User: The target is the C-type lysozyme inhibitor domain-containing protein from Microvirgula.
Target sequence: MTLRPGLLYPALLAALLAAPAAKAAGVDRYRCDNGVRFTVRDMPLDLSGLTRVDLRYRDRHYLLTPVASEQGNRFENAQLVWQWQTDPPGSALFWRGADGEHRFAENCRQIG
Starting binder, 81 residues: EELSPEEIADFFEEKAARGDDSALEALEALAAKKREPSRFLRFTFLQLRRLAREGKFSPDSEEYRAYRKQFRKNLRALLAA

The two are predicted to dock like this:
Amino acid sequence: MTLRPGLLYPALLAALLAAPAAKAAGVDRYRCDNGVRFTVRDMPLDLSGLTRVDLRYRDRHYLLTPVASEQGNRFENAQLVWQWQTDPPGSALFWRGADGEHRFAENCRQIG
Amino acid sequence: EELSPEEIADFFEEKAARGDDSALEALEALAAKKREPSRFLRFTFLQLRRLAREGKFSPDSEEYRAYRKQFRKNLRALLAA
Repeated sequence: MTLRPGLLYPALLAALLAAPAAKAAGVDRYRCDNGVRFTVRDMPLDLSGLTRVDLRYRDRHYLLTPVASEQGNRFENAQLVWQWQTDPPGSALFWRGADGEHRFAENCRQIG
Repeated sequence: EELSPEEIADFFEEKAARGDDSALEALEALAAKKREPSRFLRFTFLQLRRLAREGKFSPDSEEYRAYRKQFRKNLRALLAA
């Protein structure tokens, strides 16, 4: 029996699907200390190559734009901020209003 | 001789500057081996790649300084894990 590379792809794909839990196309799941859950999906790159994210929380979608900062990593729009850090690893969610930002979830980590 | 964390970071930064996306697979594999999420490492690499394409891959650019710092911080944390 001749083993060809094309015959190995189906078996490799099946093993990959069996080993890890299946997830939707590029959607990452997060859970926070207070039980808040949300998902994040990378938007397709625009012509500039800017990576925006679609954050879904309670069946609403928030398109967030990255903000460069030497102090941290942040994604935001007019309504919502997703702020994350590496050391210690974790992130937080804030509502934005006229009177500032109000944290409503903290220590949010990827679970899937 | 083992590469220092700085030498490893220089290697990946050069790959971002050249638009070499095979480096993303290597970063994701390294994160998986360390059992760490790869999203932020991948994100900062992609921003450095974008800045190279836009002609902003320079210490004069605030965006470059920010994403370079975050990329190297993410990578050092991963290597230390």
Everything here, structures and outcomes alike, is computed; no binding has been measured. Take Q47Y, A66G, Y67H and Q70E together. What did the old residues touch, and what happens?

Advisor: Q47, on the binder's helix 3, hydrogen-bonds to the target's T51. The other three sit on helix 4: A66 rests against the target's A68, S69 and E70, Y67 against A68, and Q70 lies along G72 and N73 while hydrogen-bonding to the backbone of E70. With all four replacements, predicted binding is greatly reduced, so the starting design remains the parent. The model no longer settles on a position for the binder, leaving no new contacts to read. One plausible factor is Q70E, which brings a negative charge towards the target's acidic E70, but the four changes are not separated.

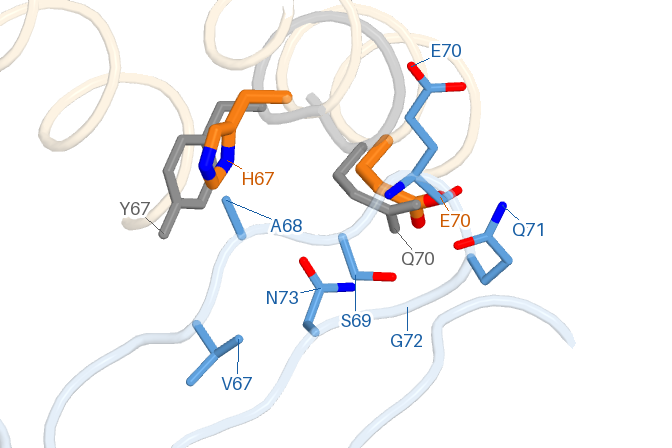
Q70E and Y67H near the target's A68, E70 and N73, with the variant laid onto the parent's pose; old side chains are gray, new ones orange and target residues blue. Here and below, any dashes link polar atoms that lie close in one sampled model; the text counts only contacts that most of the models share.

User: Next, F40H with A66I. What do F40 and A66 do in the parent?

Advisor: F40, on helix 3, lies against two target tryptophans, W82 and W84. A66 makes the helix 4 contacts already described. This pair is predicted to strengthen binding and becomes the new parent. H40 now hydrogen-bonds to the target's N73 and rests against N73 and W84, but leaves W82. I66 covers the same three residues as alanine did, with a larger nonpolar side chain, which may be what helps. Some contacts are lost nearby, including the salt bridge from the binder's R65 to the target's E70, and the pair cannot say which replacement matters more.

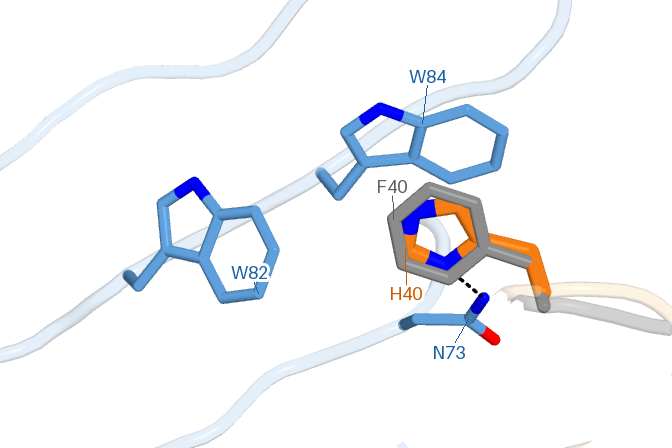
F40H beside the target's N73, W82 and W84, with the old binder laid onto the new pose.

User: From that parent, consider A29R, H40F, Y64A and Y67V. Where do these residues sit?

Advisor: A29, on helix 2, touches the target's L16. H40 has the contacts just given. On helix 4, Y64 has no steady target contact, while Y67 touches A68 and hydrogen-bonds to its backbone. The variant is more likely to bind, by the model, and all four replacements are carried forward. The binder shifts in its pose. F40 now meets N73, F75, W82 and W84, and the binder's E36 and P37 both reach W84. R29 hydrogen-bonds to the backbone of L17, V67 keeps only its contact with A68, and A64 still touches nothing. An aromatic ring suits the target's aromatic cluster, so H40F may contribute, though it is not tested alone.

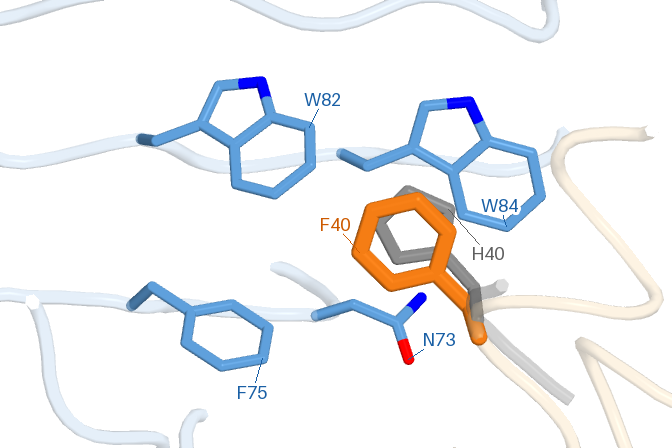
H40F among the target's N73, F75, W82 and W84.

User: What about E62K plus K73H, both on helix 4?

Advisor: In the parent, E62 sits near the target's E70, a pairing of like charges, and K73 only grazes T86. On paper, a lysine at 62 looks sensible. Even so, predicted affinity falls sharply, and the parent stands. K62 does form a salt bridge with E70, and H73 rests against T86. Elsewhere, E36 loses its hydrogen bond to W84, P37 leaves W84 and R50 leaves S48. Those losses accompany the drop, but the contacts do not show why the replacements would cause them.

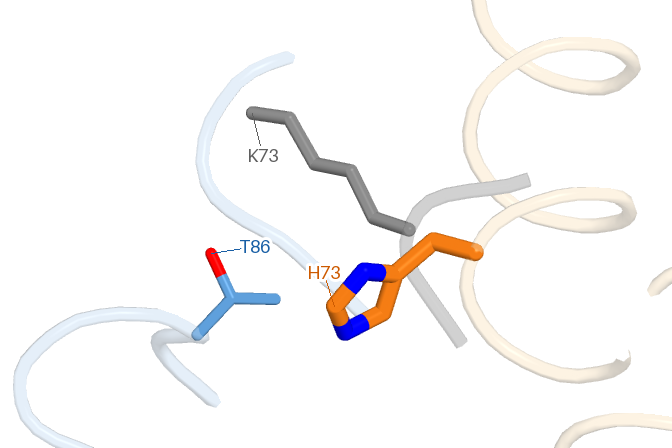
K73H beside the target's T86.

User: And I8A with F43N?

Advisor: I8, on helix 1, touches the target's L12. F43, on helix 3, lies against D42, T51 and F75. The variant is less likely to bind, by the model, and is not kept. A8 has no steady target contact, and N43 holds on to F75 alone. The salt bridge between the binder's K69 and the target's E70 also disappears. A small polar asparagine probably covers this partly nonpolar patch less well than phenylalanine, although I8A may share the blame.

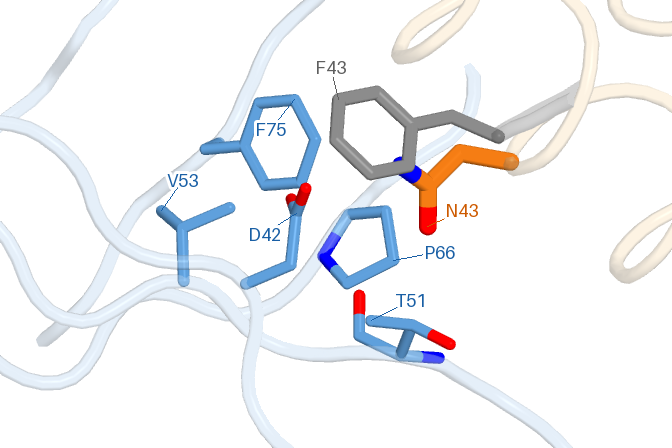
F43N near the target's D42, T51 and F75.

User: Now E1S, L3N, E36N and E62K. Do the first two touch anything?

Advisor: No, E1 and L3 lie in the binder's leading loop without steady target contact. E36, at helix 3, lies against Y30, W84 and Q110 and hydrogen-bonds to W84; E62 is again close to the target's E70. The four replacements together are predicted to weaken binding severely, so the parent is unchanged. N36 merely grazes Q110, and K62 does little more at E70. The salt bridge from R65 to E70 is gone too. Asparagine is shorter than glutamate and uncharged, which may explain the lost hold on Y30 and W84, but the other changes cloud the picture.

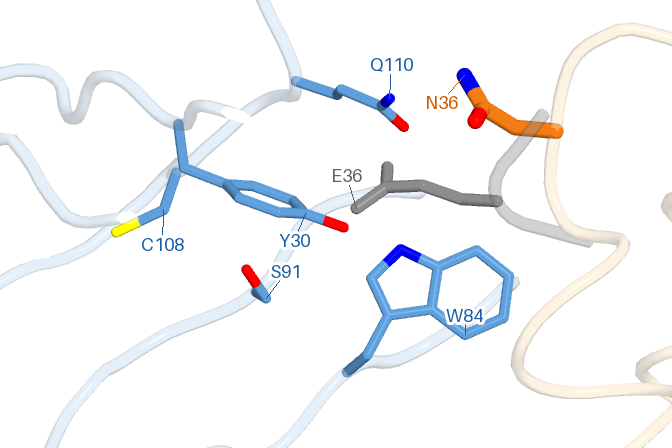
E36N near the target's Y30, W84 and Q110.

User: Consider A26G with Q47F. A larger nonpolar group at 47 could find more to cover.

Advisor: A26, on helix 2, touches the target's L16, while Q47 now rests against L50 and P66. Predicted binding is reduced, and neither replacement is adopted. G26 touches nothing. F47 keeps P66, gives up L50 and picks up V67 and A68, and the binder's R53 gains a hydrogen bond to the backbone of S48. The contacts therefore do not explain the result. Glycine tends to loosen helices, so A26G could be involved, but that is only a possibility.

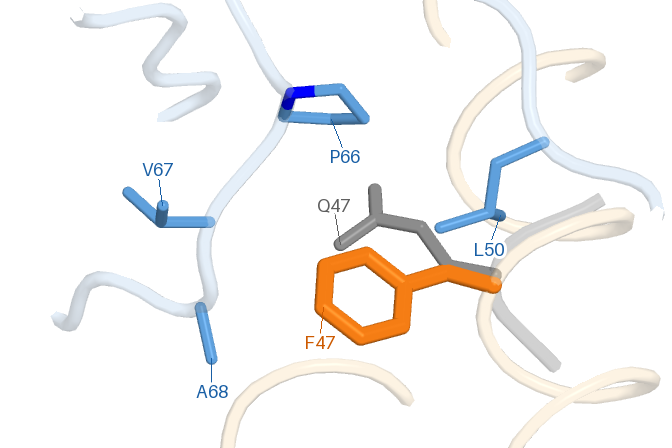
Q47F near the target's L50, P66, V67 and A68.

User: Then A26E with F40Q?

Advisor: A26 has the same L16 contact, and F40 sits among N73, F75, W82 and W84. Predicted affinity drops by a large margin, and the parent stays. Q40 hydrogen-bonds to N73 through both its side chain and its backbone, yet it loses F75 and W82. E26 has no steady target contact, and P37 leaves W84. A likely reason is that glutamine lacks the aromatic, nonpolar surface that this cluster can cover; histidine, accepted here earlier, is at least aromatic. A26E may also contribute.

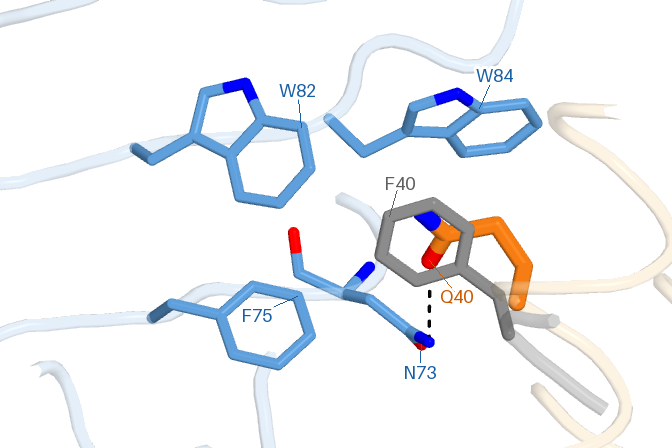
F40Q among the target's N73, F75, W82 and W84.

User: On helix 4, how about I66E and V67Y?

Advisor: I66 covers the target's A68, S69 and E70, and V67 touches A68. With both replaced, the variant is far less likely to bind, by the model, and is dropped. The binder has no settled position, so its new contacts cannot be read. I66E puts an acid where the target has its own acidic E70, so repulsion is a reasonable suspicion. Tyrosine at 67 was present in an earlier parent, but its effect beside I66 and the other current residues is not isolated here.

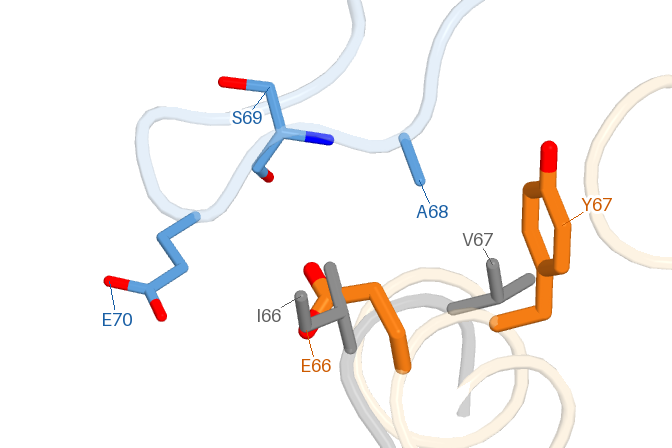
I66E and V67Y near the target's A68, S69 and E70.

User: Would a neutral polar residue fare differently? Take I66N, together with A77Q.

Advisor: A77, further along helix 4, rests against the target's T86; I66 is as before. Predicted binding is again greatly reduced, and the parent holds. Once more the model finds no dependable placement. Since asparagine carries no charge, repulsion cannot be the whole story at 66 if that position is responsible. Losing nonpolar bulk is a cause that would fit both variants, though A77Q is a second suspect in this one.

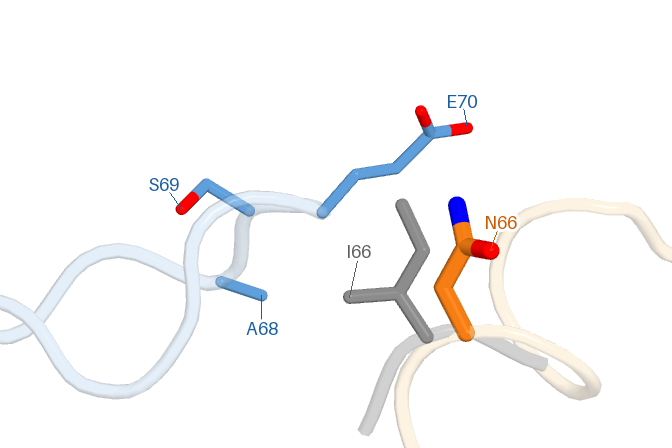
I66N near the target's A68, S69 and E70.

User: What of L3P and A23M, away from helices 3 and 4?

Advisor: Neither old residue has a steady target contact: L3 is in the leading loop and A23 is on helix 2. Predicted binding is essentially unchanged, so the parent is retained. P3 now touches the target's L8, M23 touches L12 and L13, and the binder's F12 also reaches L12. These added nonpolar contacts bring no predicted gain, perhaps because they add little to the main interface.

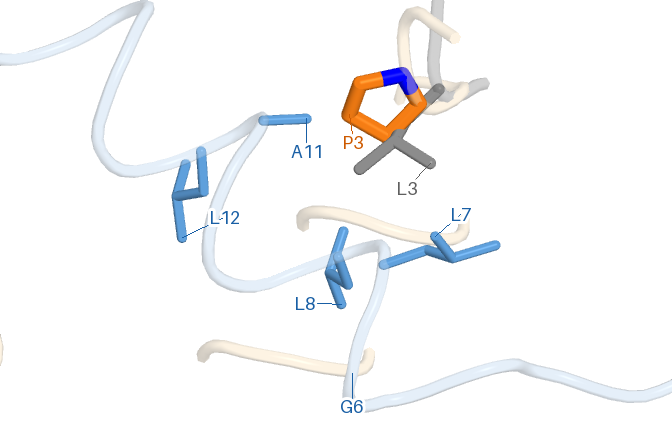
L3P near the target's L8.

User: And R50S with K73N?

Advisor: R50, on helix 3, lies against the target's S48 and L50, while K73 grazes T86. The prediction barely moves, and the parent is kept. S50 still touches L50 but not S48, and N73 grazes T86 much as lysine did. The binder's Q70 exchanges its contact with N73 for a hydrogen bond to the backbone of S69. Arginine's length and charge at 50 thus seem dispensable, unless K73N offsets their loss.

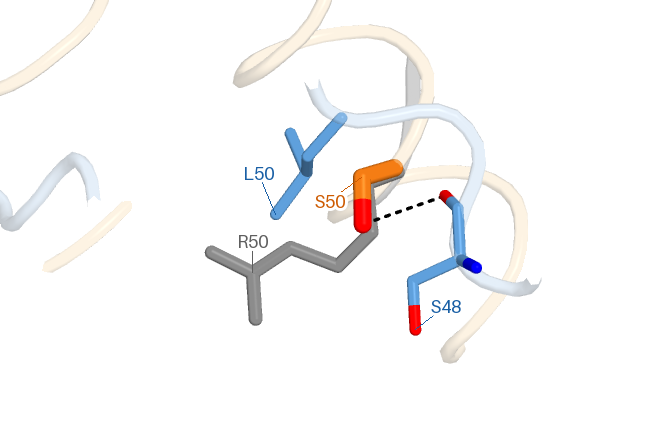
R50S near the target's S48 and L50.

User: How about E7W and R65H?

Advisor: E7, on helix 1, just brushes the target's Y9. R65, on helix 4, forms a salt bridge with E70. Predicted affinity stays about level, and the parent remains in place. Neither W7 nor H65 has a steady target contact, and Q47 leaves P66. Losing the R65 salt bridge might be tolerable because the parent's K69 also pairs with E70.

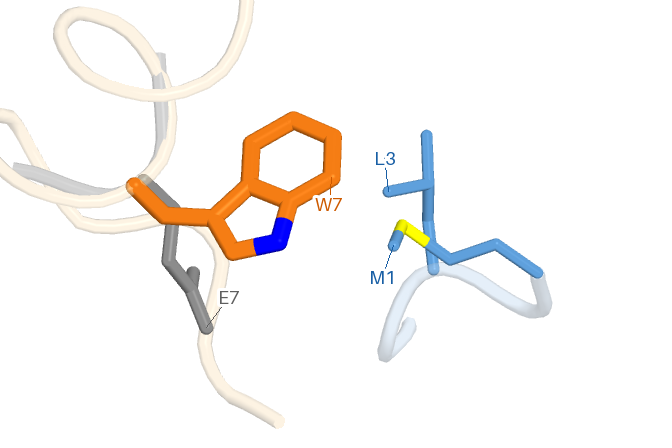
E7W near the target's M1 and L3.

User: Now E2R with A26I. Position 26 has already been glycine and glutamate.

Advisor: E2, in the leading loop, touches nothing steadily, and A26 touches L16. This variant is predicted to improve binding, so both replacements enter the parent. Yet neither R2 nor I26 has a steady target contact, and A26's touch on L16 is lost. The contacts offer no explanation, and the two changes cannot be told apart.

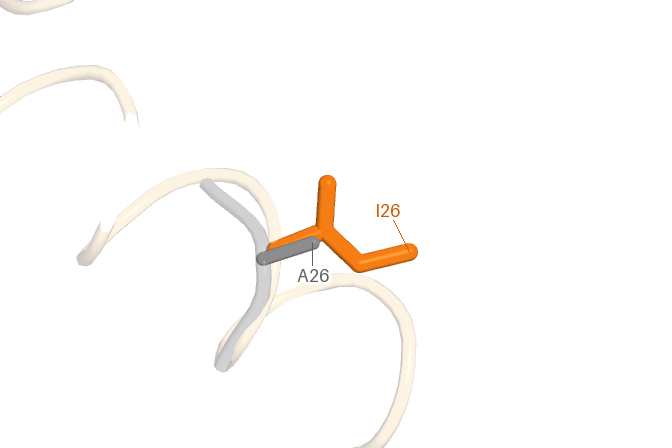
A26I, with the old binder laid onto the new pose and no target residue close enough to be drawn.

User: From there, A32E and Q70R?

Advisor: A32, on helix 2, rests against the target's K23, and Q70, on helix 4, against G72 and N73. The pair is predicted to weaken binding and is left out. R70 keeps both neighbors and adds a hydrogen bond to the backbone of E70. E32 loses K23 and only skims A21, so the opposite charges do not meet. That lost contact may count against A32E, but the contacts do not settle the matter.

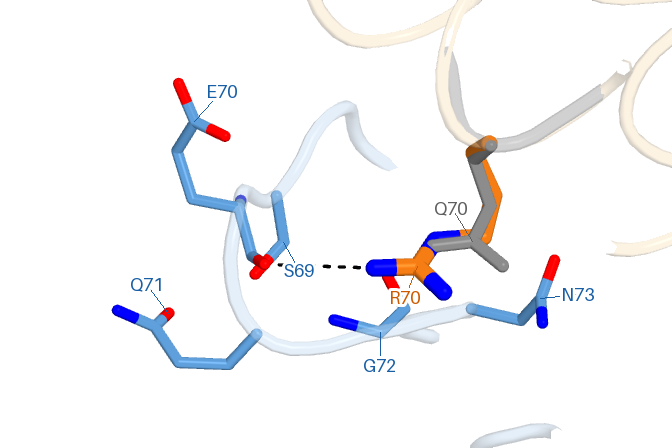
Q70R near the target's E70, G72 and N73, with the old binder laid onto the new pose.

User: Finally for comparison, A31M, P37K, F40L and R42L?

Advisor: A31, on helix 2, has no steady target contact. On helix 3, P37 touches W84, F40 sits in the aromatic cluster, and R42 hydrogen-bonds to the target's T51. Together, these replacements cause a large fall in predicted affinity, and the parent stands. The pose shifts: L40 keeps N73, F75 and W84 but loses W82, K37 and L42 touch nothing steadily, and M31 grazes D42. R35 gains a salt bridge with D28, while E36 loses its hydrogen bond to W84. Leucine is nonpolar but not aromatic and cannot replace arginine's polar contact, so F40L and R42L are both plausible contributors.

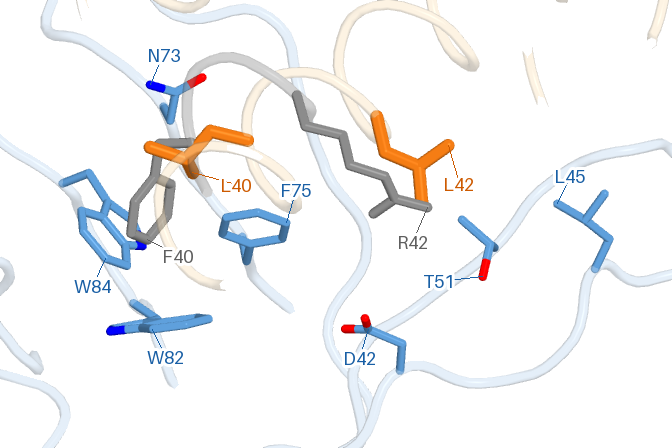
F40L and R42L near the target's D42, T51, F75, W82 and W84.

User: Which design is best overall, and what does it teach?

Advisor: The best is the parent that gained E2R and A26I. It also carries A29R, Y64A, A66I and Y67V, and is predicted to bind far better than the starting design.
Final binder sequence: ERLSPEEIADFFEEKAARGDDSALEILERLAAKKREPSRFLRFTFLQLRRLAREGKFSPDSEEARIVRKQFRKNLRALLAA

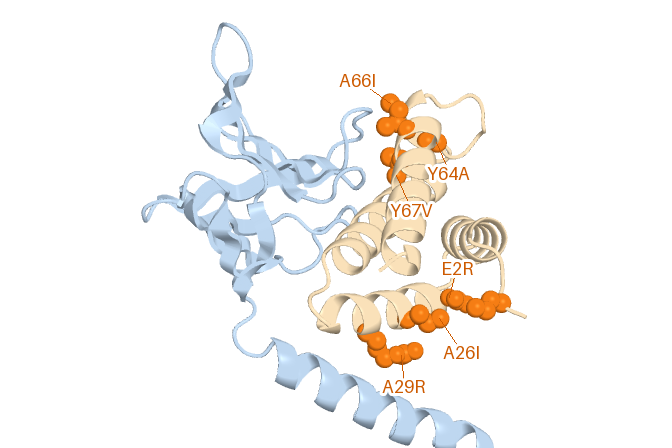
The whole final complex, with the target pale blue, the binder pale orange and the side chains that differ from the start shown as orange spheres.

User: So what does this target want from a binder?

Advisor: The predictions favor a helix 3 that brings an aromatic residue at 40 to the target's N73, F75, W82 and W84. Phenylalanine is the final choice; histidine appeared in an improved variant, while glutamine and leucine appeared in much weaker ones. Nearby, E36 at Y30 and W84, F43 at D42, T51 and F75, and R42 at T51 look worth keeping, though each was replaced only alongside other residues. R39 was never varied, but its salt bridges with D28 and D42 suit a basic side chain.

On helix 4, the predictions favor a nonpolar residue at 66 against A68, S69 and E70: isoleucine is kept, while glycine, glutamate and asparagine all came in much weaker combinations. Valine serves at 67. Basic residues at 65 and 69 suit the target's acidic E70, although R65 seems replaceable. E70 is no invitation to add positive charge anywhere, since both variants with E62K did much worse.

Avoid polar replacements at 40 and 66, and be wary of acid at 70. Extra contacts alone are a poor guide: some variants gained them without improving, while E2R with A26I improved without any that explain it.